User: What is the target, and where does the binder sit?

Reply: The target is a MoaD/ThiS family protein from a Candidatus Bathyarchaeota archaeon, possibly a single domain of it. The site spans strands bearing several nonpolar side chains, the adjoining loops and a charged helical stretch.

User: Here is the target sequence: MKVRVKFVGELRKKYDLTDTWLILSDNATVEDVLTRIKNEHGVNVNLEDKSITVLVNGRRLEFIGGSKAKLKDLDEIVIMPIIAGGL

The starting design is a 68-residue minibinder: MRTIAELEQLMAEALIKFFKQMGALYKREAKKGSGMSPEEYRRISQPITAAFAKEYNELDDELEAAKQ

Here is the predicted structure of the unmutated complex.
């Protein structure tokens, strides 16, 4: 399957990565994506970091089962900051 | 000429707008009998996310320039 990963705002600069496509096995999870971007781009996304959120097609990761959630072909993973000011 | 404070406010507003749009989509999908397939949900959600990312990234680029 093919999955897109996008970084938003300041995270583009923090990770020196804006947008990439990954070719994954048909049973791949969000955890597999994070491992691939760590190994291939040197990007270590910390899911316990309260200043960021991870979305799969606009849904927060915690709503779809966490890092072990299975992905589908053409899914889009967005990693973005959360503004601390309580918007 | 926008200030750092103005840019930060606009970025916060973009986030609020994005999550309001996604909240409405989530409520529509969760409604019994919606019939929304995962493919249809993806097709509706990805343009919303793309518009948000474009707006937020442009503001963030301007903010970084203002901090120089």
């Amino acid at each position: 399957m093919k999955v897109r990963v996008k970084f938003v705002g300041e995270l583009r600069k923090k990770y020196d990565l804006t947008d990439t496509w990954l070719i994954l096995s048909d049973n791949a999870t969000v955890e597999d994506v994070l491992t691939r971007i760590k190994n291939e781009h040197g990007v270590n996304v910390n899911l316990e970091d309260k200043s960021i959120t991870v979305l799969v097609n606009g849904r927060r990761l915690e709503f779809i089962g966490g890092s072990k959630a299975k992905l589908k072909d053409l899914d889009e993973i967005v990693i973005m900051p959360i503004i601390a000011g309580g918007l | 000429m926008r200030t750092i404070a103005e840019l930060e406010q606009l970025m916060a507003e973009a986030l609020i707008k994005f999550f309001k749009q996604m909240g409405a989509l989530y409520k529509r999908e969760a409604k019994k009998g919606s019939g929304m397939s995962p493919e249809e949900y993806r097709r509706i959600s990805q343009p919303i996310t793309a518009a948000f990312a474009k707006e937020y990234n442009e503001l963030d680029d301007e903010l970084e320039a203002a901090k120089q």

How should I read the results?

Reply: All structures here are modeled, so every effect on binding is a prediction rather than a measurement. Each trial edits the best design so far, the incumbent, and is compared with it.

User: What does P38D do, in the binder's second helix?

Reply: It is predicted to be neutral and is not kept. Pro38 only grazes target Lys72, whereas Asp38 rests against it and forms a salt bridge. The charges match, but such a pair may gain little over interacting with water.

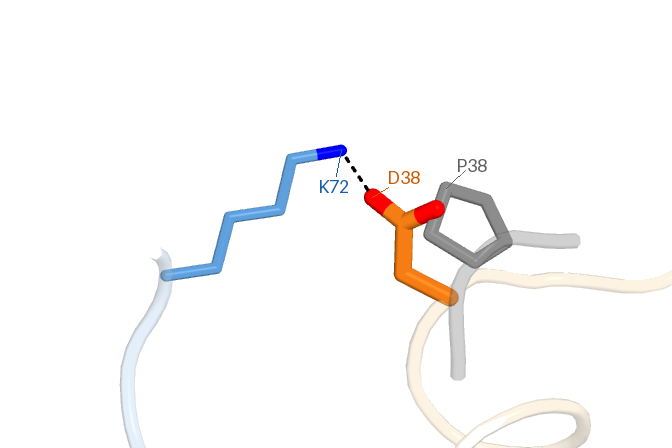
P38D beside target Lys72, with the old side chain gray, the new one orange and the target blue. Dashes in these pictures mark polar contacts in a single prediction; the text follows the consensus of the predictions, so the two can differ.

User: And L15I, in the first helix?

Reply: It comes out ahead in the prediction and becomes the incumbent. Leu15 lies against target Met80 and Ile83, while Ile15 meets Met80 and Ile82. Isoleucine is the same size but branches closer to the backbone, which may fit this nonpolar patch better.

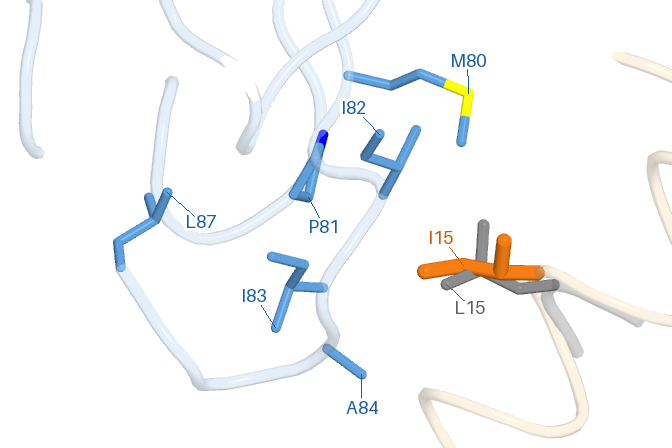
L15I with target Met80, Ile82 and Ile83.

User: What about N57W, in the second helix?

Reply: That is a large predicted loss, so the incumbent stays. Binder Asn57 hydrogen-bonds to the backbone of target Gly9 and to Arg12, which it also leans on. Tryptophan is much bulkier and probably cannot reproduce the small amide's bonds. The variant cannot be placed reliably, so its contacts are unknown.

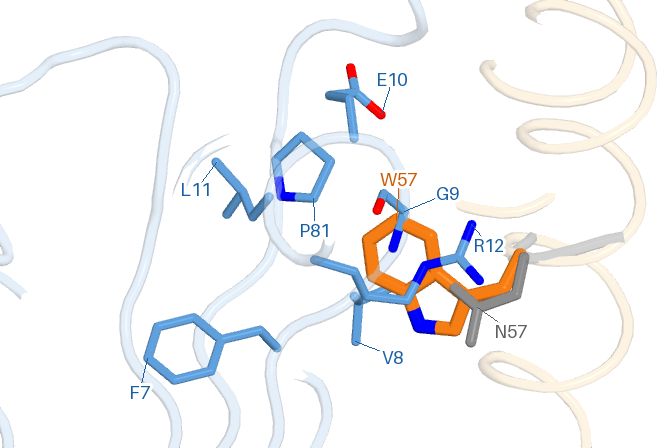
N57W laid onto the earlier design's pose, near target Gly9 and Arg12.

User: How do Q46Y and N57E fare together, on that same helix?

Reply: The calculation strongly disfavors the pair, and it is dropped. Binder Gln46 hydrogen-bonds to the target's own Asn57 and the backbone of Leu74, and touches Glu76. Replacing it along with binder Asn57 puts two sets of polar contacts at risk. No dependable arrangement emerges, and the blame cannot be divided.

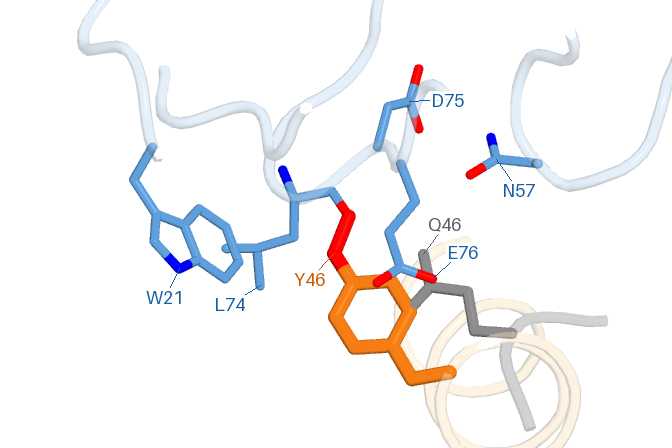
Q46Y with target Asn57, Leu74 and Glu76.

User: What happens with Y56L, also in the second helix?

Reply: It comes out behind in the prediction, so Tyr56 stays. The tyrosine covers target Val8, Gly9 and Pro81 and hydrogen-bonds to Glu10. Leucine reaches only Val8, and binder Gln46 also loses touch with target Glu76. The ring's reach and its hydroxyl probably help span this surface.

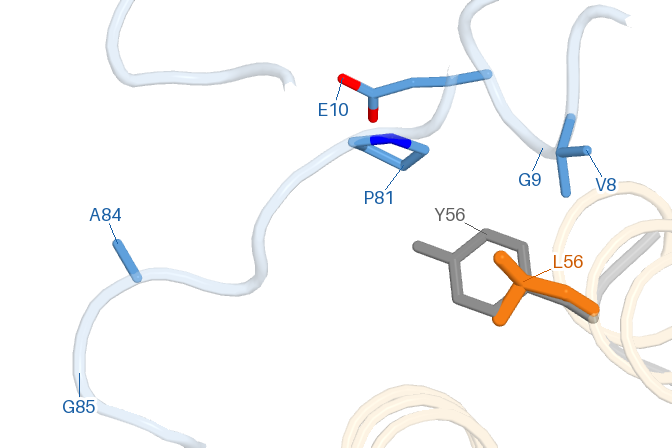
Y56L with target Val8, Gly9, Glu10 and Pro81.

User: And D60T, a turn further along?

Reply: The prediction is essentially unchanged, and so is the incumbent. Asp60 touches target Gly9 and Glu10, bonds to the Glu10 backbone and forms salt bridges with Arg12 and Lys13, but sits near Glu10's negative charge. Thr60 keeps only the packing, and binder Asp61 loses its bridge to target Lys13. Relief from repulsion may offset the lost attractions.

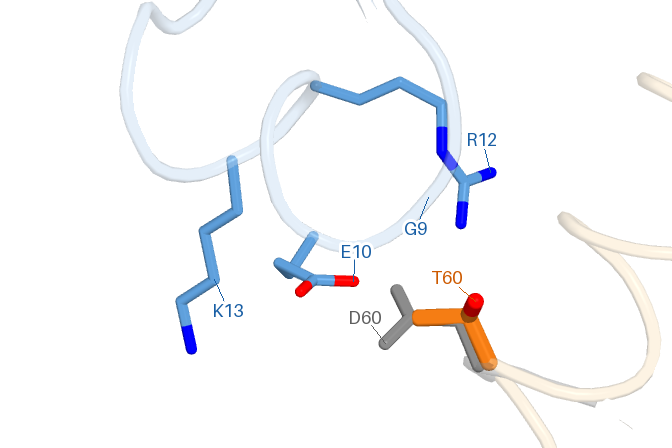
D60T with target Gly9, Glu10, Arg12 and Lys13.

User: Back in the first helix, what does Y26Q do?

Reply: It is a predicted gain and joins L15I in the incumbent. Tyr26 hydrogen-bonds to the backbones of target Gly58 and Arg59. The more flexible Gln26 keeps the Gly58 bond and, like tyrosine, rests on Arg59. Binder Gln46 meanwhile loses its contacts with target Asn57 and Glu76. These changes do not explain the gain.

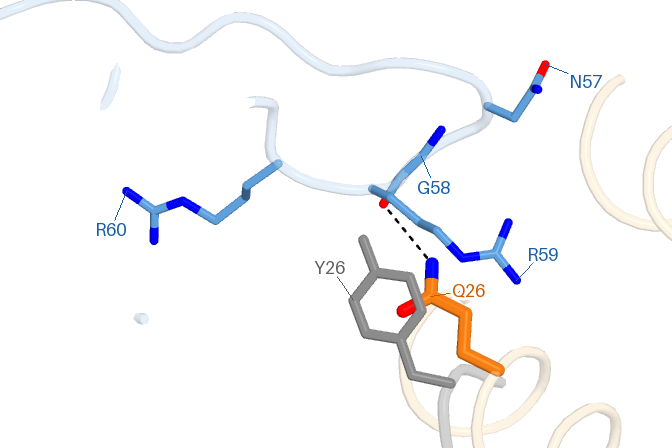
Y26Q with target Gly58 and Arg59.

User: What about F52R, in the middle of the second helix?

Reply: It comes out level in the prediction and is not adopted. Phe52 sits against target Val8 and Met80, nonpolar partners ill suited to a charge, and Arg52 finds no lasting contact. Elsewhere, binder Gln46 regains its lost contacts and Tyr56 bonds to target Glu10, while binder Gln26 and Asp60 let go of target Arg59 and Lys13, respectively. These shifts may cancel.

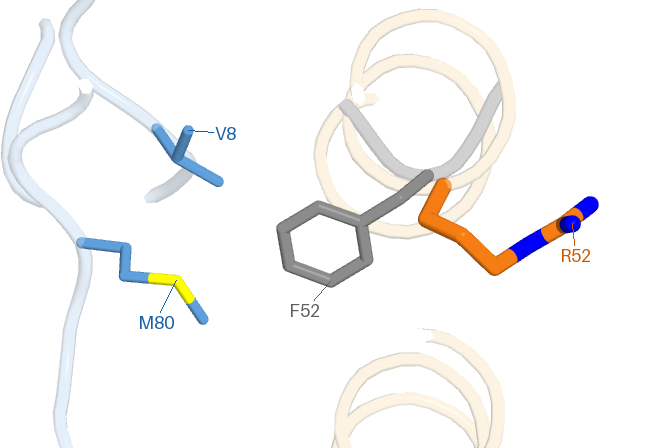
F52R with target Val8 and Met80.

User: Suppose P38D is combined with D60F?

Reply: The combination is predicted to be neutral, leaving the incumbent in place. Asp38 again bridges to target Lys72. Phe60 lies over target Gly9 and Glu10, giving up the aspartate's hydrogen bond and salt bridges along with its repulsion. Binder Asn57 also loses a backbone bond to target Arg12, and binder Asp61 its bridge to target Lys13, so gains and losses plausibly balance.

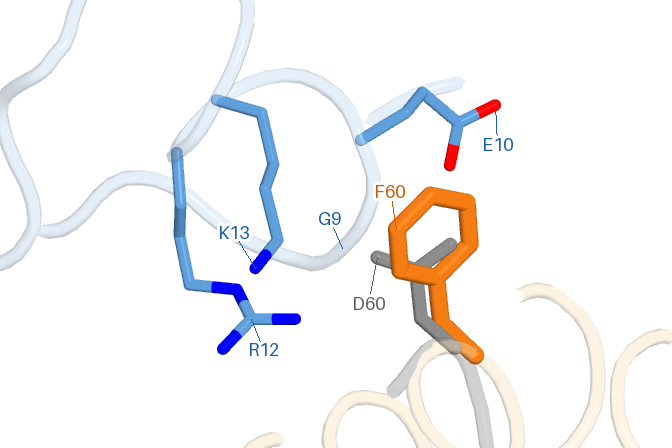
D60F with target Gly9, Glu10, Arg12 and Lys13.

User: And T49A with N57H, both in the second helix?

Reply: They fall far behind in the prediction and are discarded. Thr49 only brushes target Glu76 and Val78, whereas binder Asn57 bonds to target Gly9 and Arg12. That makes N57H the likelier cause, but neither edit is isolated, and the modeled complex is too uncertain to show new contacts.

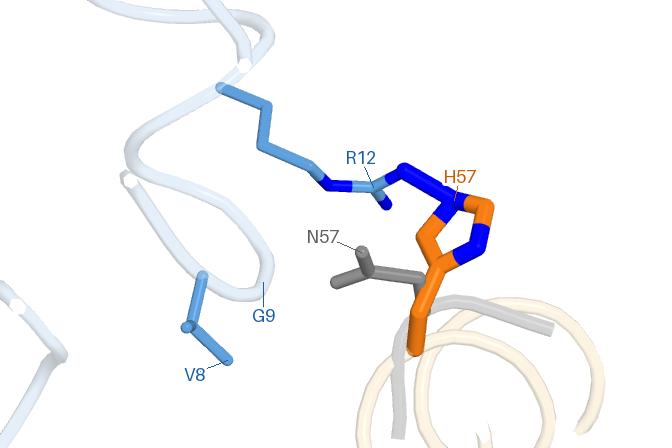
N57H with target Val8, Gly9 and Arg12.

User: How does P47A do alongside D60F?

Reply: The calculation favors this pair, and both edits enter the incumbent. Phe60 trades the aspartate's polar contacts for packing across target Gly9, Glu10 and Lys13. Position 47 has no stable target contact before or after, but alanine may steady the second helix, since proline lacks the backbone hydrogen used in helical bonding.

Binder Phe18 gains contact with target Met80, and binder Ser45 and Gln46 with target Asn57. Binder Ile15 and Gln26 lose some packing, and binder Asn57 its backbone bond to target Arg12. Neither edit is tested alone, so the credit belongs to the pair.

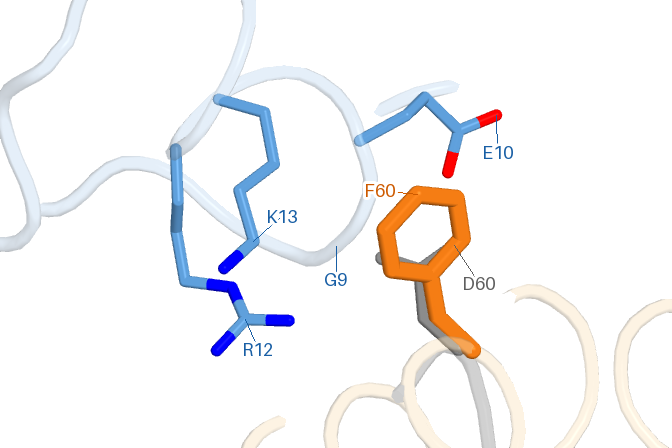
D60F among target Gly9, Glu10, Arg12 and Lys13.

User: What about F18L in the first helix with R42K in the second?

Reply: There is no clear predicted gain or loss, and neither is kept. Phe18 touches target Leu55 and Met80, the smaller Leu18 only Met80. Lys42 exchanges arginine's packing against target Leu74 for a hydrogen bond to the Asp73 backbone and a salt bridge with Asp75. Binder Phe19 picks up target Arg60, while binder Ser45 slips off target Asn57. New polar contacts may compensate for lost packing.

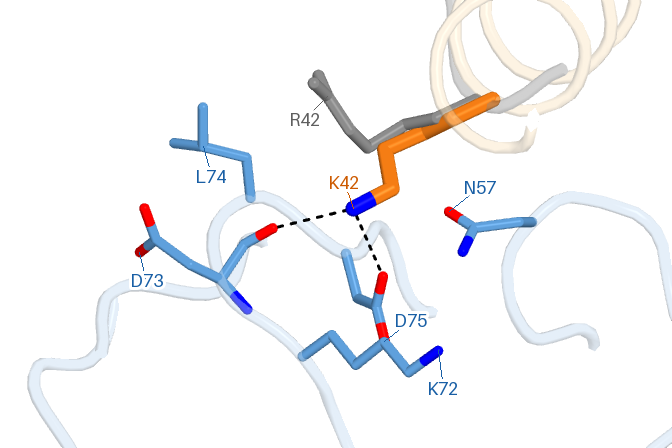
R42K with target Asp73, Leu74 and Asp75.

User: What does Q26F do?

Reply: It is predicted to be neutral, so Gln26 remains. The hydrogen bond to target Gly58 gives way to ring packing against Gly58 and Arg59. Binder Tyr56 gains packing with target Glu10, and binder Tyr41 loses it with target Asn57. Since a ring is tolerated, smaller size alone is unlikely to explain glutamine's advantage over tyrosine.

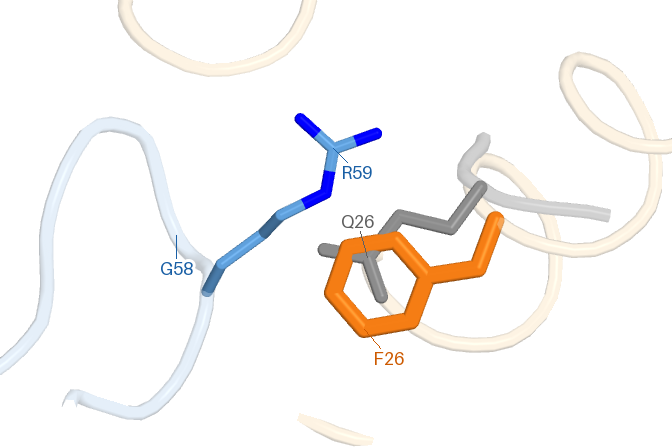
Q26F with target Gly58 and Arg59.

User: And M22Q, a turn earlier?

Reply: The calculation has no real preference, and Met22 stays. Both side chains rest on target Gly58, suggesting that this contact tolerates a polar group of similar length. Binder Phe19 and Gln26 gain contact with target Arg60 and Arg59, respectively, while binder Tyr41 loses packing against target Asn57.

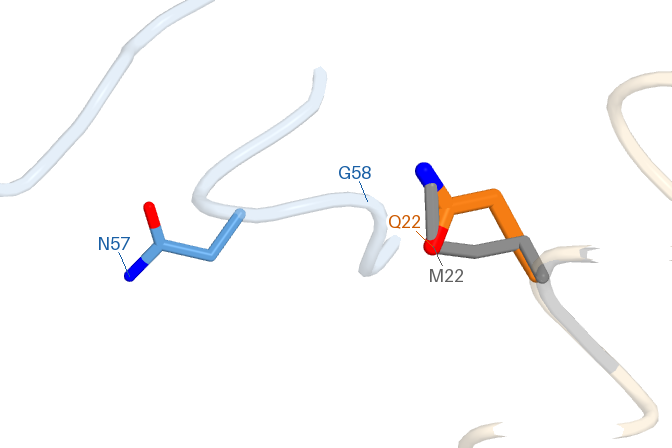
M22Q with target Asn57 and Gly58.

User: What happens with N57H and F60H together?

Reply: They are predicted to be strongly deleterious and are not carried forward. Binder His57 keeps the bond to target Gly9 and touches Val8 and Arg12, but no longer hydrogen-bonds to Arg12. His60 bonds to that arginine instead, keeping target Gly9 and Glu10 but losing Lys13. Binder Tyr56 leaves target Pro81, while binder Ile15 gains target Ile83. Earlier trials cast suspicion on replacing binder Asn57, though F60H may contribute.

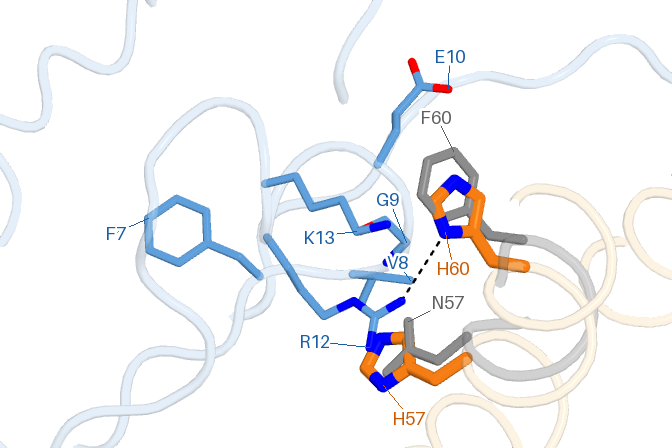
N57H and F60H with target Val8, Gly9, Glu10, Arg12 and Lys13.

User: What about A12G, in the first helix?

Reply: It comes out about even in the prediction and is not kept. Neither the incumbent's Ala12 nor the glycine holds a persistent target contact, so there is probably little to lose at the interface. Binder Glu64 gains a salt bridge with target Lys13, without evident benefit.

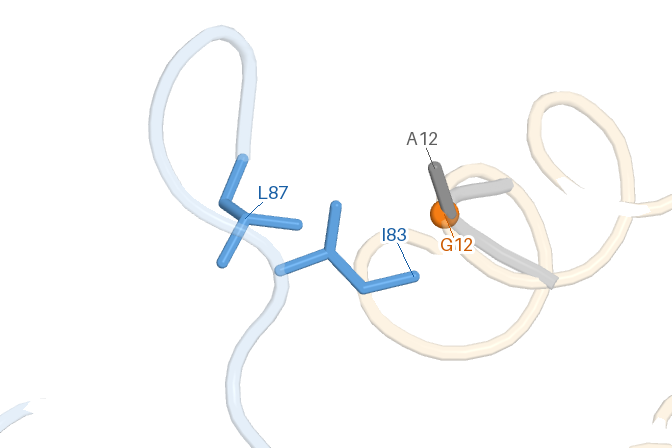
A12G with target Ile83 and Leu87.

User: Which design is best overall?

Reply: The one carrying L15I, Y26Q, P47A and D60F comes out far ahead of the start in the prediction, with a confidently modeled interface.

Its sequence is: MRTIAELEQLMAEAIIKFFKQMGALQKREAKKGSGMSPEEYRRISQAITAAFAKEYNELFDELEAAKQ

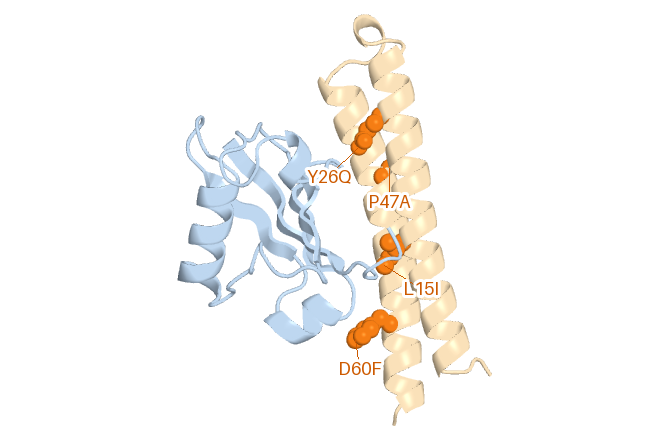
The final complex, with the target pale blue, the binder pale orange and the side chains changed by L15I, Y26Q, P47A and D60F as orange spheres.

User: So what does this target want from a binder?

Reply: The predictions favor a small amide at binder position 57, bonding to target Gly9 and Arg12, and a tyrosine at 56 spanning target Val8, Gly9 and Pro81. Phenylalanine at 60 is favored together with alanine at 47.

Nonpolar binder residues Ile15, Phe18, Phe19 and Phe52 surround target Met80, with isoleucine preferred over leucine at 15, although 18 and 52 tolerate the replacements tried. Along the target's loops, binder Gln26, Tyr41 and Gln46 supply hydrogen bonds, and Glu29 pairs with target Arg59. Position 26 does about as well with phenylalanine, while 29 and 41 are untested.

The calculations argue against shrinking binder Tyr56 to leucine and, above all, against replacing binder Asn57: every variant that does so, alone or with another edit, shows a large predicted loss. Avoid counting on extra salt bridges as well, since variants that add them at target Lys72 or Asp75 bring no predicted gain.